Nanobody mutations at the interface with an ASCH domain-containing protein

The target is an ASCH domain-containing protein from Actinomycetes: MNSSFQVEEFYRSCRAANAGLPDNTPEAWAFGATPQLADELLALVQSGVKTATASSLWDYEAAEDPVPKVGELSIILDGRGIPRVLIETTSVEVMPFEDVPASHAHAEGEGDRTLKYWREVHEHYWRTYSESPRGFEPGMPVVCEQFQVLHGAD

The starting binder is a nanobody of 124 residues: QVQLVESGGGLVQAGGSLRLSCAASGFTRSNRRNAWFRRAPGKEREFVAAIIGSGRRTYYTDSVKGRFTISRDHAKNTVSLQMNSLRPEDTAVYYCARGSRRSIFGNPFIMAYWGQGTRVTVSA

This is the structural model for those sequences.
């Protein structure tokens, strides 16, 4: 049973552990497109395997949202919508899908952690779930973020 | 601080109509990923409808397609759910929800912000 209260309560615990965190509660969201995938990707973050994520610049444009900035905080939800970790974006780089390097694919931690797997999964993802009517193209601008964990739920 | 407040619920006879509204306050940006969910007695919360961006992309669960319409009033920064041809099985508490910049609209049950709900009862 997820609510704004659970997210606010989680962030209060983060601030209790780190008085330097800002007053405003960060945005909360989950990795992946399904509850099962959200749980799996979160586990990779909690184990330190996943330290990067990617999104479509075209989706930010379609929703009229600014792209993430270095220093931005996020609260990551599990597949049931429960807040579990606080992360901080440590780098942001926009590049064409075809230029995403194997090091980024490895840092995302998915599957066998190869660029081939990363490309297959992300092409399928953007063809299926993209918010932009442009969908997927090999030249699409991908927002590649690195991040670090600042606080965990457990 | 941030708040979503639903209104427009009530008692209506089968075949009737209701319009729900969701007002947002305390947010520093326009909401571009909005959804409605509902919880029927004894059931889990389920997805009803979603609207993203300027309103060009909308999604509905199969049982409400053609009867329910989600819309955004850009001037008032509100999201509405027009519910027509109501049936007793539409009886539920209806919740509005708001995604973040990183929520995907195709995954509506992973939403960070929720209202307290408005009750809709459809009598036979």
């Amino acid at each position: 049973m997820n609510s704004s209260f659970q997210v606010e309560e989680f962030y209060r615990s983060c601030r209790a552990a780190n008085a330097g965190l800002p007053d405003n509660t960060p945005e909360a969201w989950a990795f992946g497109a399904t509850p099962q995938l959200a749980d799996e990707l979160l586990a990779l973050v909690q184990s330190g395997v996943k330290t990067a994520t990617a999104s479509s610049l075209w989706d930010y444009e379609a929703a009229e949202d600014p792209v993430p900035k270095v220093g931005e905080l996020s609260i990551i939800l599990d597949g049931r919508g429960i807040p579990r970790v606080l992360i901080e974006t440590t780098s942001v780089e926009v590049m064409p899908f075809e230029d995403v390097p194997a090091s980024h694919a490895h840092a995302e931690g998915e599957g066998d952690r190869t660029l081939k797997y990363w490309r297959e999964v992300h092409e399928h993802y953007w063809r299926t779930y993209s918010e932009s009517p442009r969908g997927f193209e090999p030249g699409m601008p991908v927002v590649c973020e690195q991040f670090q964990v600042l606080h965990g739920a457990d | 601080q941030v708040q979503l407040v639903e209104s427009g619920g009530g008692l209506v006879q089968a075949g009737g109509s209701l319009r729900l509204s969701c007002a947002a306050s305390g947010f520093t940006r326009s909401n571009r990923r909005n959804a409605w969910f509902r919880r029927a007695p004894g059931k889990e919360r389920e997805f009803v409808a979603a609207i993203i961006g300027s309103g060009r992309r909308t999604y509905y669960t199969d049982s409400v397609k053609g009867r329910f319409t989600i819309s955004r009033d850009h001037a008032k920064n509100t999201v509405s759910l027009q519910m027509n041809s109501l049936r007793p099985e539409d009886t539920a508490v209806y919740y509005c929800a708001r995604g973040s910049r990183r929520s995907i609209f195709g995954n509506p049950f992973i939403m960070a912000y929720w209202g307290q709900g408005t009750r809709v009862t459809v009598s036979a």

The site is largely acidic. Target Glu27, Glu64, Asp65, Glu72, Glu131 and Glu145 lie among less polar surfaces formed by Ala28, Trp29, Ala33, Pro35 and Tyr125. The nanobody meets them with its three binding loops, CDR1, CDR2 and chiefly CDR3. Numbering is sequential along each chain and follows no antibody scheme.

All structures and binding outcomes here are computed, and none is measured. Each design mutates the running best, initially the starting nanobody, and its mutations are carried forward only if predicted binding improves.

1. Arg29Asn replaces a CDR1 residue resting against target Pro66, and Gly106Ala a CDR3 residue with no lasting contact. There is reason to expect that the pair leaves binding about the same. Asn29 hydrogen-bonds to target Glu27, perhaps offsetting the lost packing, while Ala106 finds no partner.

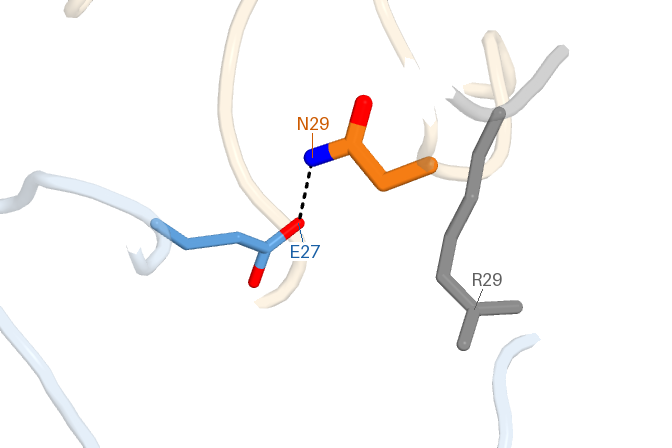
Arg29Asn near target Glu27, with the old binder laid onto the new pose, the old side chain gray, the new one orange and the target residue blue. Throughout, dashed lines are the polar contacts of just the one model drawn; some don't hold up in repeat predictions, and the text doesn't count them.

2. Ile104Arg and Ile110Val alter CDR3, where Ile104 lies against target Ala33 and Tyr125, and Ile110 against target Ala30. Predicted affinity turns out essentially unchanged. Arg104 only grazes target Asp59 and Glu131, and Val110 makes light contacts, suggesting that neither isoleucine is essential in this pose.

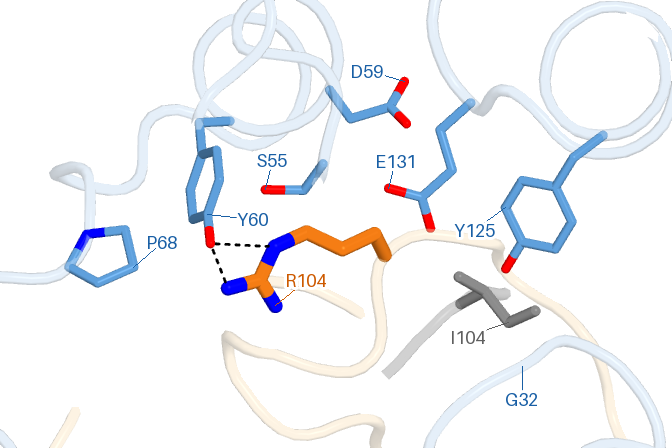
Ile104Arg among target residues including Asp59, Tyr125 and Glu131.

3. Arg29Ser removes the side chain beside target Pro66, while Tyr113Trp enlarges a ring that brushes target Ser4 and Pro26 to Ala28. The variant is predicted to preserve affinity. Trp113 settles against Ser4 and Ser29 skims target Glu27, so one modest contact may be replacing another.

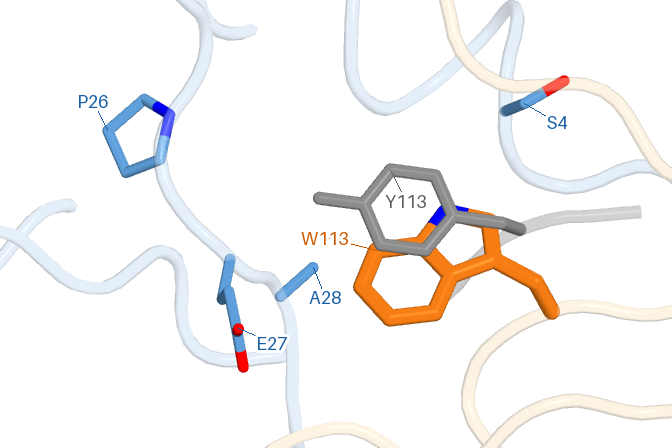
Tyr113Trp with target Ser4, Pro26, Glu27 and Ala28.

4. Asn107Gln lengthens a side chain hydrogen-bonded to the backbone of target Ala33, and Ala112Pro changes a residue touching target Ala28. The variant is modelled as binding more strongly than the running best, and both mutations are kept. Gln107 only brushes Ala33, while the Pro112 backbone hydrogen-bonds to target Ser3. Proline restricts backbone motion and may steady CDR3, although the two mutations are not tested separately.

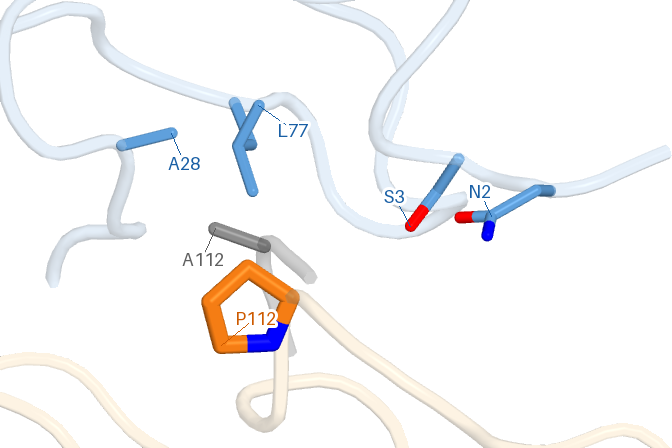
Ala112Pro with target Asn2, Ser3, Ala28 and Leu77.

5. Gly53Met adds bulk where CDR2 skims target Ala62 to Glu64. Ser100Ile replaces a serine that touches target Glu27 and hydrogen-bonds to the backbone of target Ala28. There is reason to expect that these mutations make binding far weaker. The variant cannot be placed reliably, so its contacts are unknown. Crowding at either position and loss of the serine hydroxyl are plausible causes.

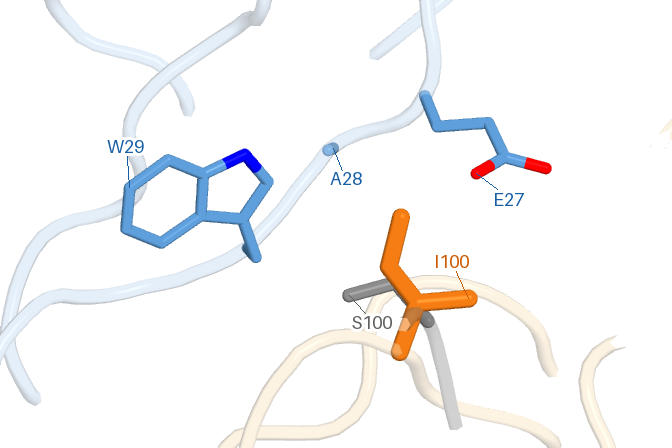
Ser100Ile with target Glu27, Ala28 and Trp29.

6. Arg29Glu reverses a charge that now pairs with target Glu27, and Arg32Lys changes a residue lying against target Ala63 and Glu64. Computed affinity comes out much the same. Glu29 touches Glu27 despite their like charges, and Lys32 keeps the Glu64 contact. The salt bridge from position 29 apparently contributes little.

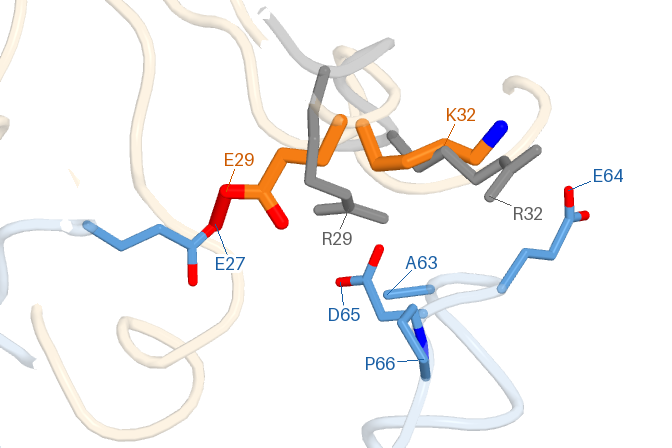
Arg32Lys and Arg29Glu with target Glu27 and Ala63 to Pro66.

7. Arg33Val, Ser100Asn, Ile104Leu and Tyr113Ala come together. Arg33 forms salt bridges with target Asp65 and Glu131, Ser100 meets target Glu27 and Ala28, Ile104 touches target Tyr125, and Tyr113 touches target Ser4. The combination is predicted to lower affinity sharply. No dependable bound arrangement emerges. Removing a positive charge from between two acids may be costly, but the other mutations could share responsibility.

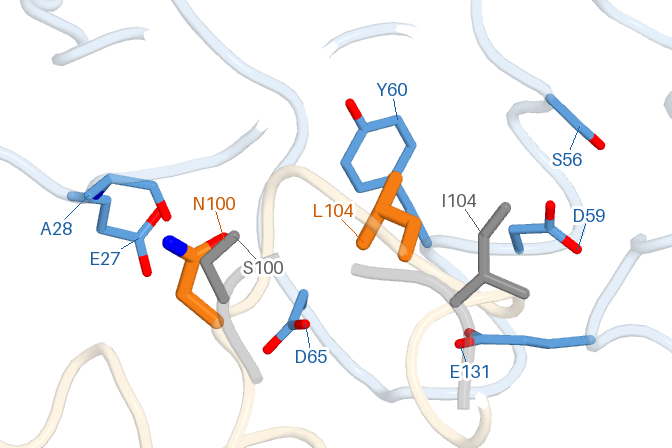
Ile104Leu and Ser100Asn near target Glu27, Ala28, Tyr60 and Glu131, with the variant laid onto the earlier design's pose.

8. Gly53Ile puts a branched side chain near target Ala62 to Glu64, and Pro112Thr replaces the proline whose backbone bonds to target Ser3. The variant is modelled as binding less strongly than the running best. Ile53 touches target Glu131 and Thr112 bonds to the backbone of target Ala28, but binder Arg33, Ser54 and Arg101 give up contacts. Added bulk or lost rigidity may shift the loops.

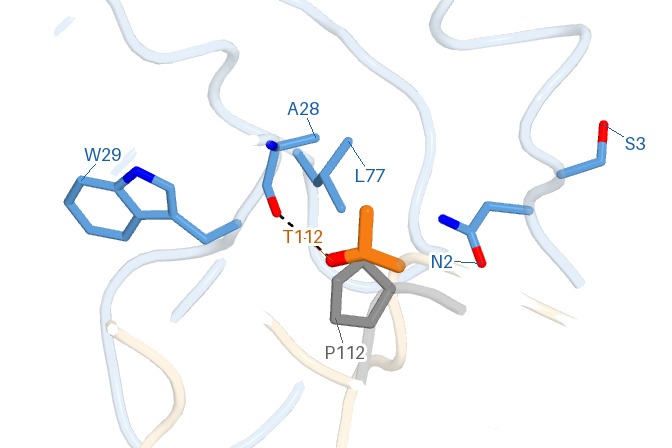
Pro112Thr near target Ser3, Ala28, Trp29 and Leu77.

9. Arg32His and Ser54Asn alter residues that respectively touch and hydrogen-bond to target Glu64. Phe105Ile and Phe109Leu remove rings lying against target Glu131 and Pro35. There is reason to expect binding that is neither appreciably stronger nor weaker. His32 bonds to the backbone of target Ala63 and the others keep their partners, so aliphatic side chains seem adequate at 105 and 109 in this pose.

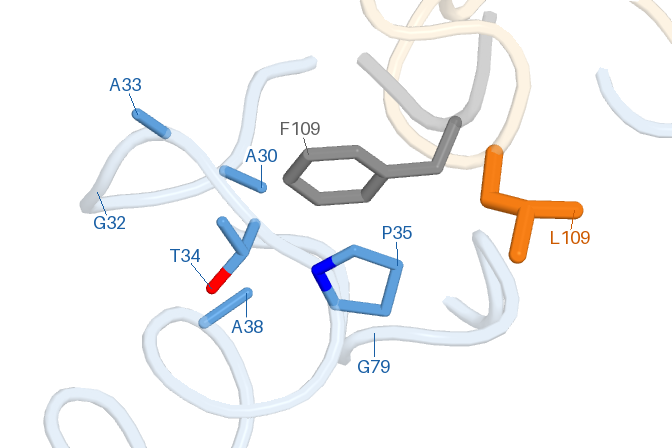
Phe109Leu near target Ala33, Pro35, Ala38 and Gly79.

10. Ile52Thr changes a residue against target Glu131, and Pro112Val replaces the proline bonded to target Ser3. Predicted affinity turns out lower. Thr52 retains its contact and Val112 lies against target Ala28 and Leu77, but the Ser3 bond disappears, as do contacts from binder Arg29, Arg33 and Arg101. The resemblance to design 8 suggests that proline helps position the wider interface.

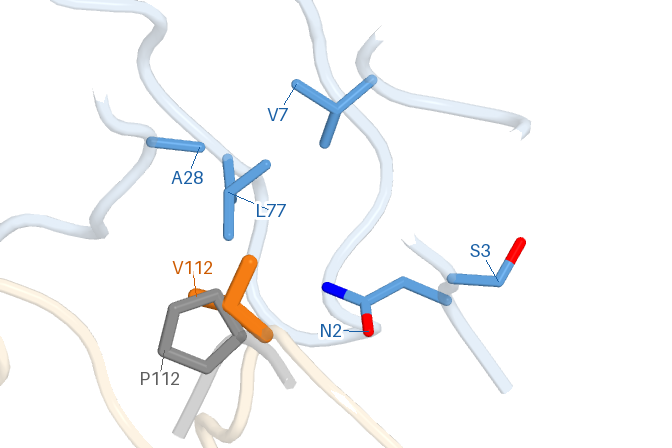
Pro112Val near target Ser3, Val7, Ala28 and Leu77.

11. Arg32Tyr removes a charge beside target Ala63 and Glu64, and Ile52Ser shrinks the residue against target Glu131. The variant is predicted to be roughly affinity-preserving. Tyr32 hydrogen-bonds to target Glu27, while Ser52 only grazes Glu131. The new bond may compensate for those lost by binder Ser54 and Arg102, or these may matter little.

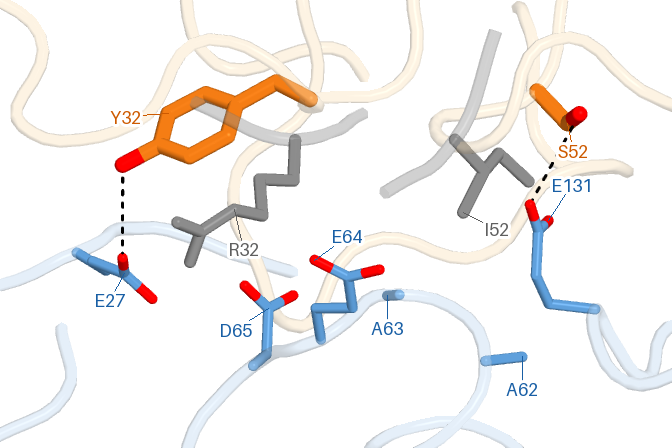
Arg32Tyr and Ile52Ser near target Glu27, Ala63, Glu64 and Glu131.

12. Ser54Arg and Tyr59Arg replace residues hydrogen-bonded to target Glu64 and the target Glu131 backbone, respectively. Arg102Met alters a residue engaging target Trp29, Pro68, Ser74 and Glu145, and Phe105His one touching Glu131. The variant is modelled as binding about as strongly as the running best. Met102 keeps only Trp29, Arg59 disengages and His105 makes faint contacts. New salt bridges, from Arg54 to Glu64 and from binder Arg29 to target Glu72, may balance these losses.

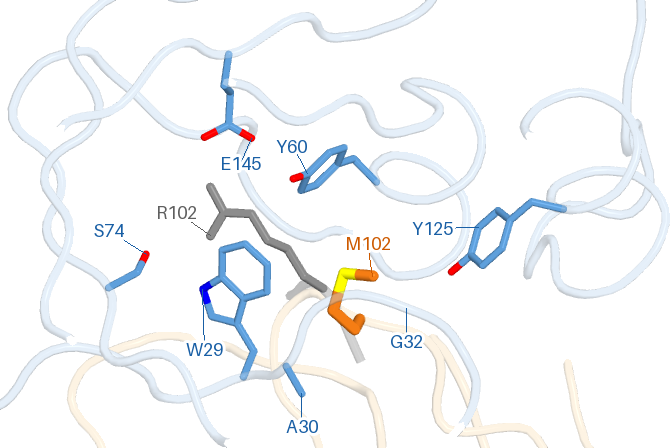
Arg102Met near target Trp29, Tyr60, Ser74 and Glu145.

13. Ile104Leu reshapes the side chain against target Tyr125, and Tyr113Arg replaces the ring against target Ser4. There is reason to expect that the pair makes binding weaker. Both new residues make only glancing contacts, and binder Arg102 loses its bond to target Ser74. Since tryptophan is tolerated at 113, loss of the aromatic surface is a plausible cause.

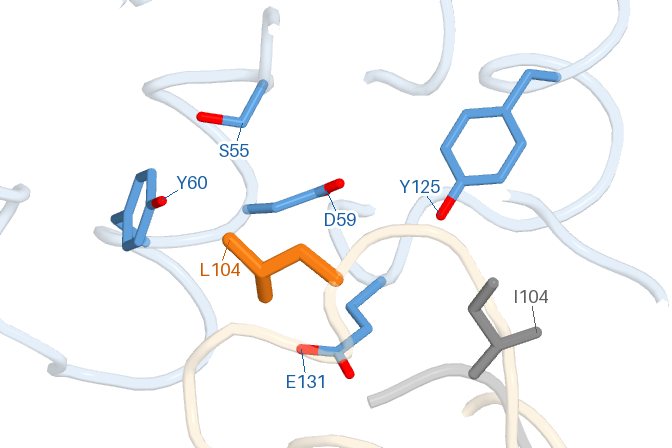
Ile104Leu near target Tyr60, Tyr125 and Glu131, with the old binder laid onto the new pose.

14. Ser54Arg changes the serine bonded to target Glu64, and Phe105Trp enlarges the ring against target Glu131. Computed affinity turns out little changed. Arg54 forms a salt bridge with Glu64 and Trp105 stays against Glu131. The charge pair may only repay the cost of shedding water and ordering a long side chain.

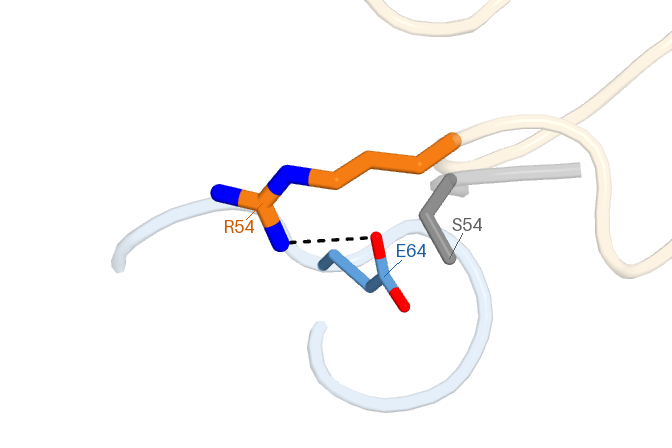
Ser54Arg beside target Glu64.

15. Ile104Leu, at the contact with target Tyr125, is paired with Gly106Asn, at a position without a regular partner. The variant is predicted to enhance affinity greatly and becomes the running best. Leu104 lies against target Ala33 and Tyr129, and binder Val2 reaches target Glu8, although some contacts elsewhere lapse. Asn106 has no persistent contact to explain the gain. Because leucine also appears in designs 7 and 13, it seems insufficient by itself to rescue a design, and it may depend on retaining Tyr113 or on a loop shape favored by Asn106.

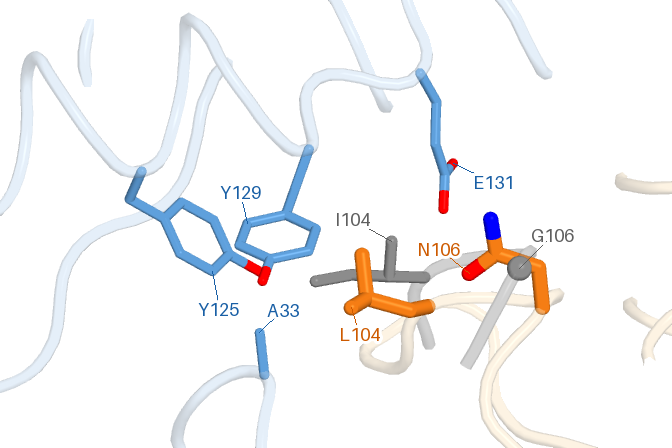
Ile104Leu and Gly106Asn with target Ala33, Tyr125, Tyr129 and Glu131.

16. Gly53Ser and Ile110Val alter lightly engaged residues, the first near target Ala63 and Asp65, the second near target Ala28 and Leu77. Modelled binding is about as strong as for the running best. Ser53 has no consistent partner and Val110 remains peripheral, which probably explains why these small changes are tolerated.

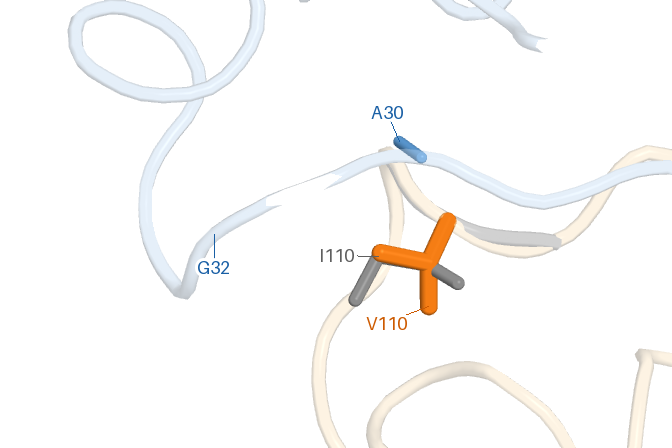
Ile110Val with target Ala30 and Gly32.

17. Arg32Lys, Arg101Ser, Phe109Asp and Pro112Val are combined. Arg32 engages target Glu64 and Asp65, and Arg101 forms salt bridges with target Glu27 and Glu72. Phe109 now covers target Ala30, Ala33, Thr34, Pro35, Ala38 and Gly79, while Pro112 bonds to target Ser3 and Ser4. There is reason to expect far weaker binding. Lys32 pairs with Glu64, but Ser101 lacks the salt bridges, Asp109 retains only Pro35, and Val112 loses the backbone bonds. Lysine is tolerated in design 6, so the other mutations are likelier causes, including the placement of a carboxylate against a mostly nonpolar patch.

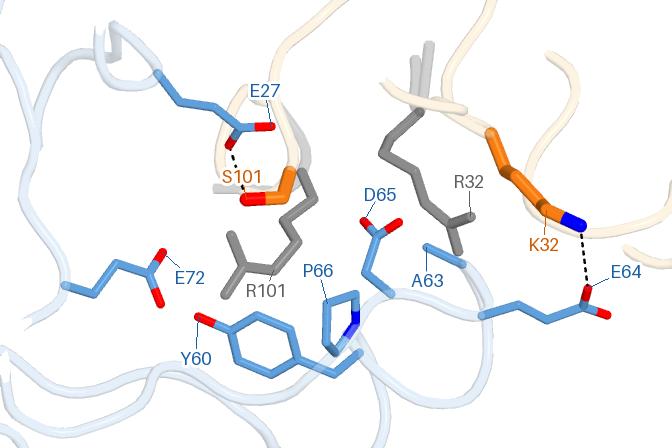
Arg101Ser and Arg32Lys near target Glu27, Glu64, Asp65 and Glu72.

18. Ile52Ser and Arg57Ser shorten CDR2 residues touching target Ala63 and Ala62, respectively. Ile110Val alters a light contact with target Ala28 and Leu77, and Met111Tyr one with target Ser3. Predicted affinity turns out higher, and all four are kept. Both serines touch Ala63, Ser57 preserves a bond to the Ala62 backbone, and Val110 and Tyr111 remain marginal. Binder Ser54 gains a bond to the Ala63 backbone, and binder Arg32 a salt bridge with target Glu27. Smaller side chains may let CDR2 seat better, but no single mutation can be credited.

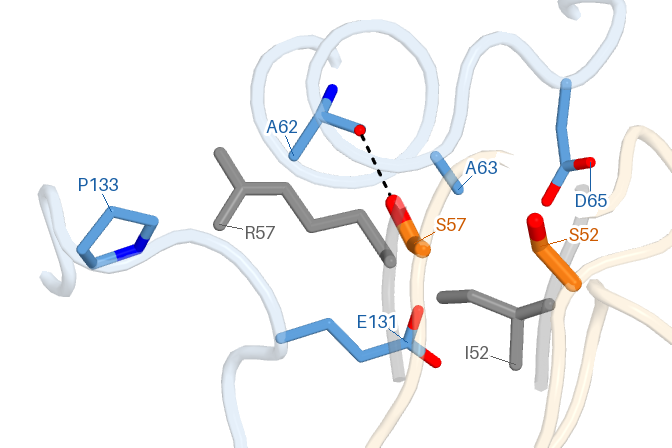
Arg57Ser and Ile52Ser near target Ala62, Ala63, Asp65 and Glu131.

Design 18 is the best overall, with a confidently modelled interface and far stronger predicted binding than the starting nanobody. It carries Ile52Ser, Arg57Ser, Ile104Leu, Gly106Asn, Asn107Gln, Ile110Val, Met111Tyr and Ala112Pro.

Its sequence is: QVQLVESGGGLVQAGGSLRLSCAASGFTRSNRRNAWFRRAPGKEREFVAAISGSGRSTYYTDSVKGRFTISRDHAKNTVSLQMNSLRPEDTAVYYCARGSRRSLFNQPFVYPYWGQGTRVTVSA

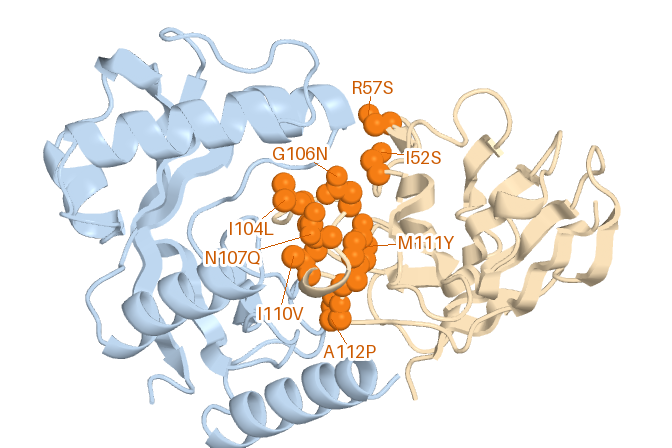
The final complex, with the target pale blue, the binder pale orange and side chains that differ from the start as orange spheres.

Against this target, the predictions favor well-placed positive charges alongside nonpolar packing by CDR3. Binder Arg101 pairs with target Glu27 and Glu72, and binder Arg33 with target Glu131. Binder Arg102 reaches target Glu72 and Glu145, although methionine is tolerated there in one combination. The favored packing comes from Leu104, accompanied by Asn106, against target Ala33 and Tyr129, a hydrophobic residue at 109 over target Pro35, and an aromatic residue at 113 beside target Ser4. Proline is favored at 112, where the backbone bonds to target Ser3 and Ser4, and small serines at 52 and 57 suit the surface around target Ala63.

Binder positions 29, 32, 54 and 105 accept varied side chains, and an extra salt bridge does not assure a predicted gain. The predictions disfavor designs that replace Pro112 or Ser100, remove Arg33 or Arg101, put bulk at 53, introduce an acid at 109 or lose the ring at 113. Each of these preferences is inferred from mutations made in combination.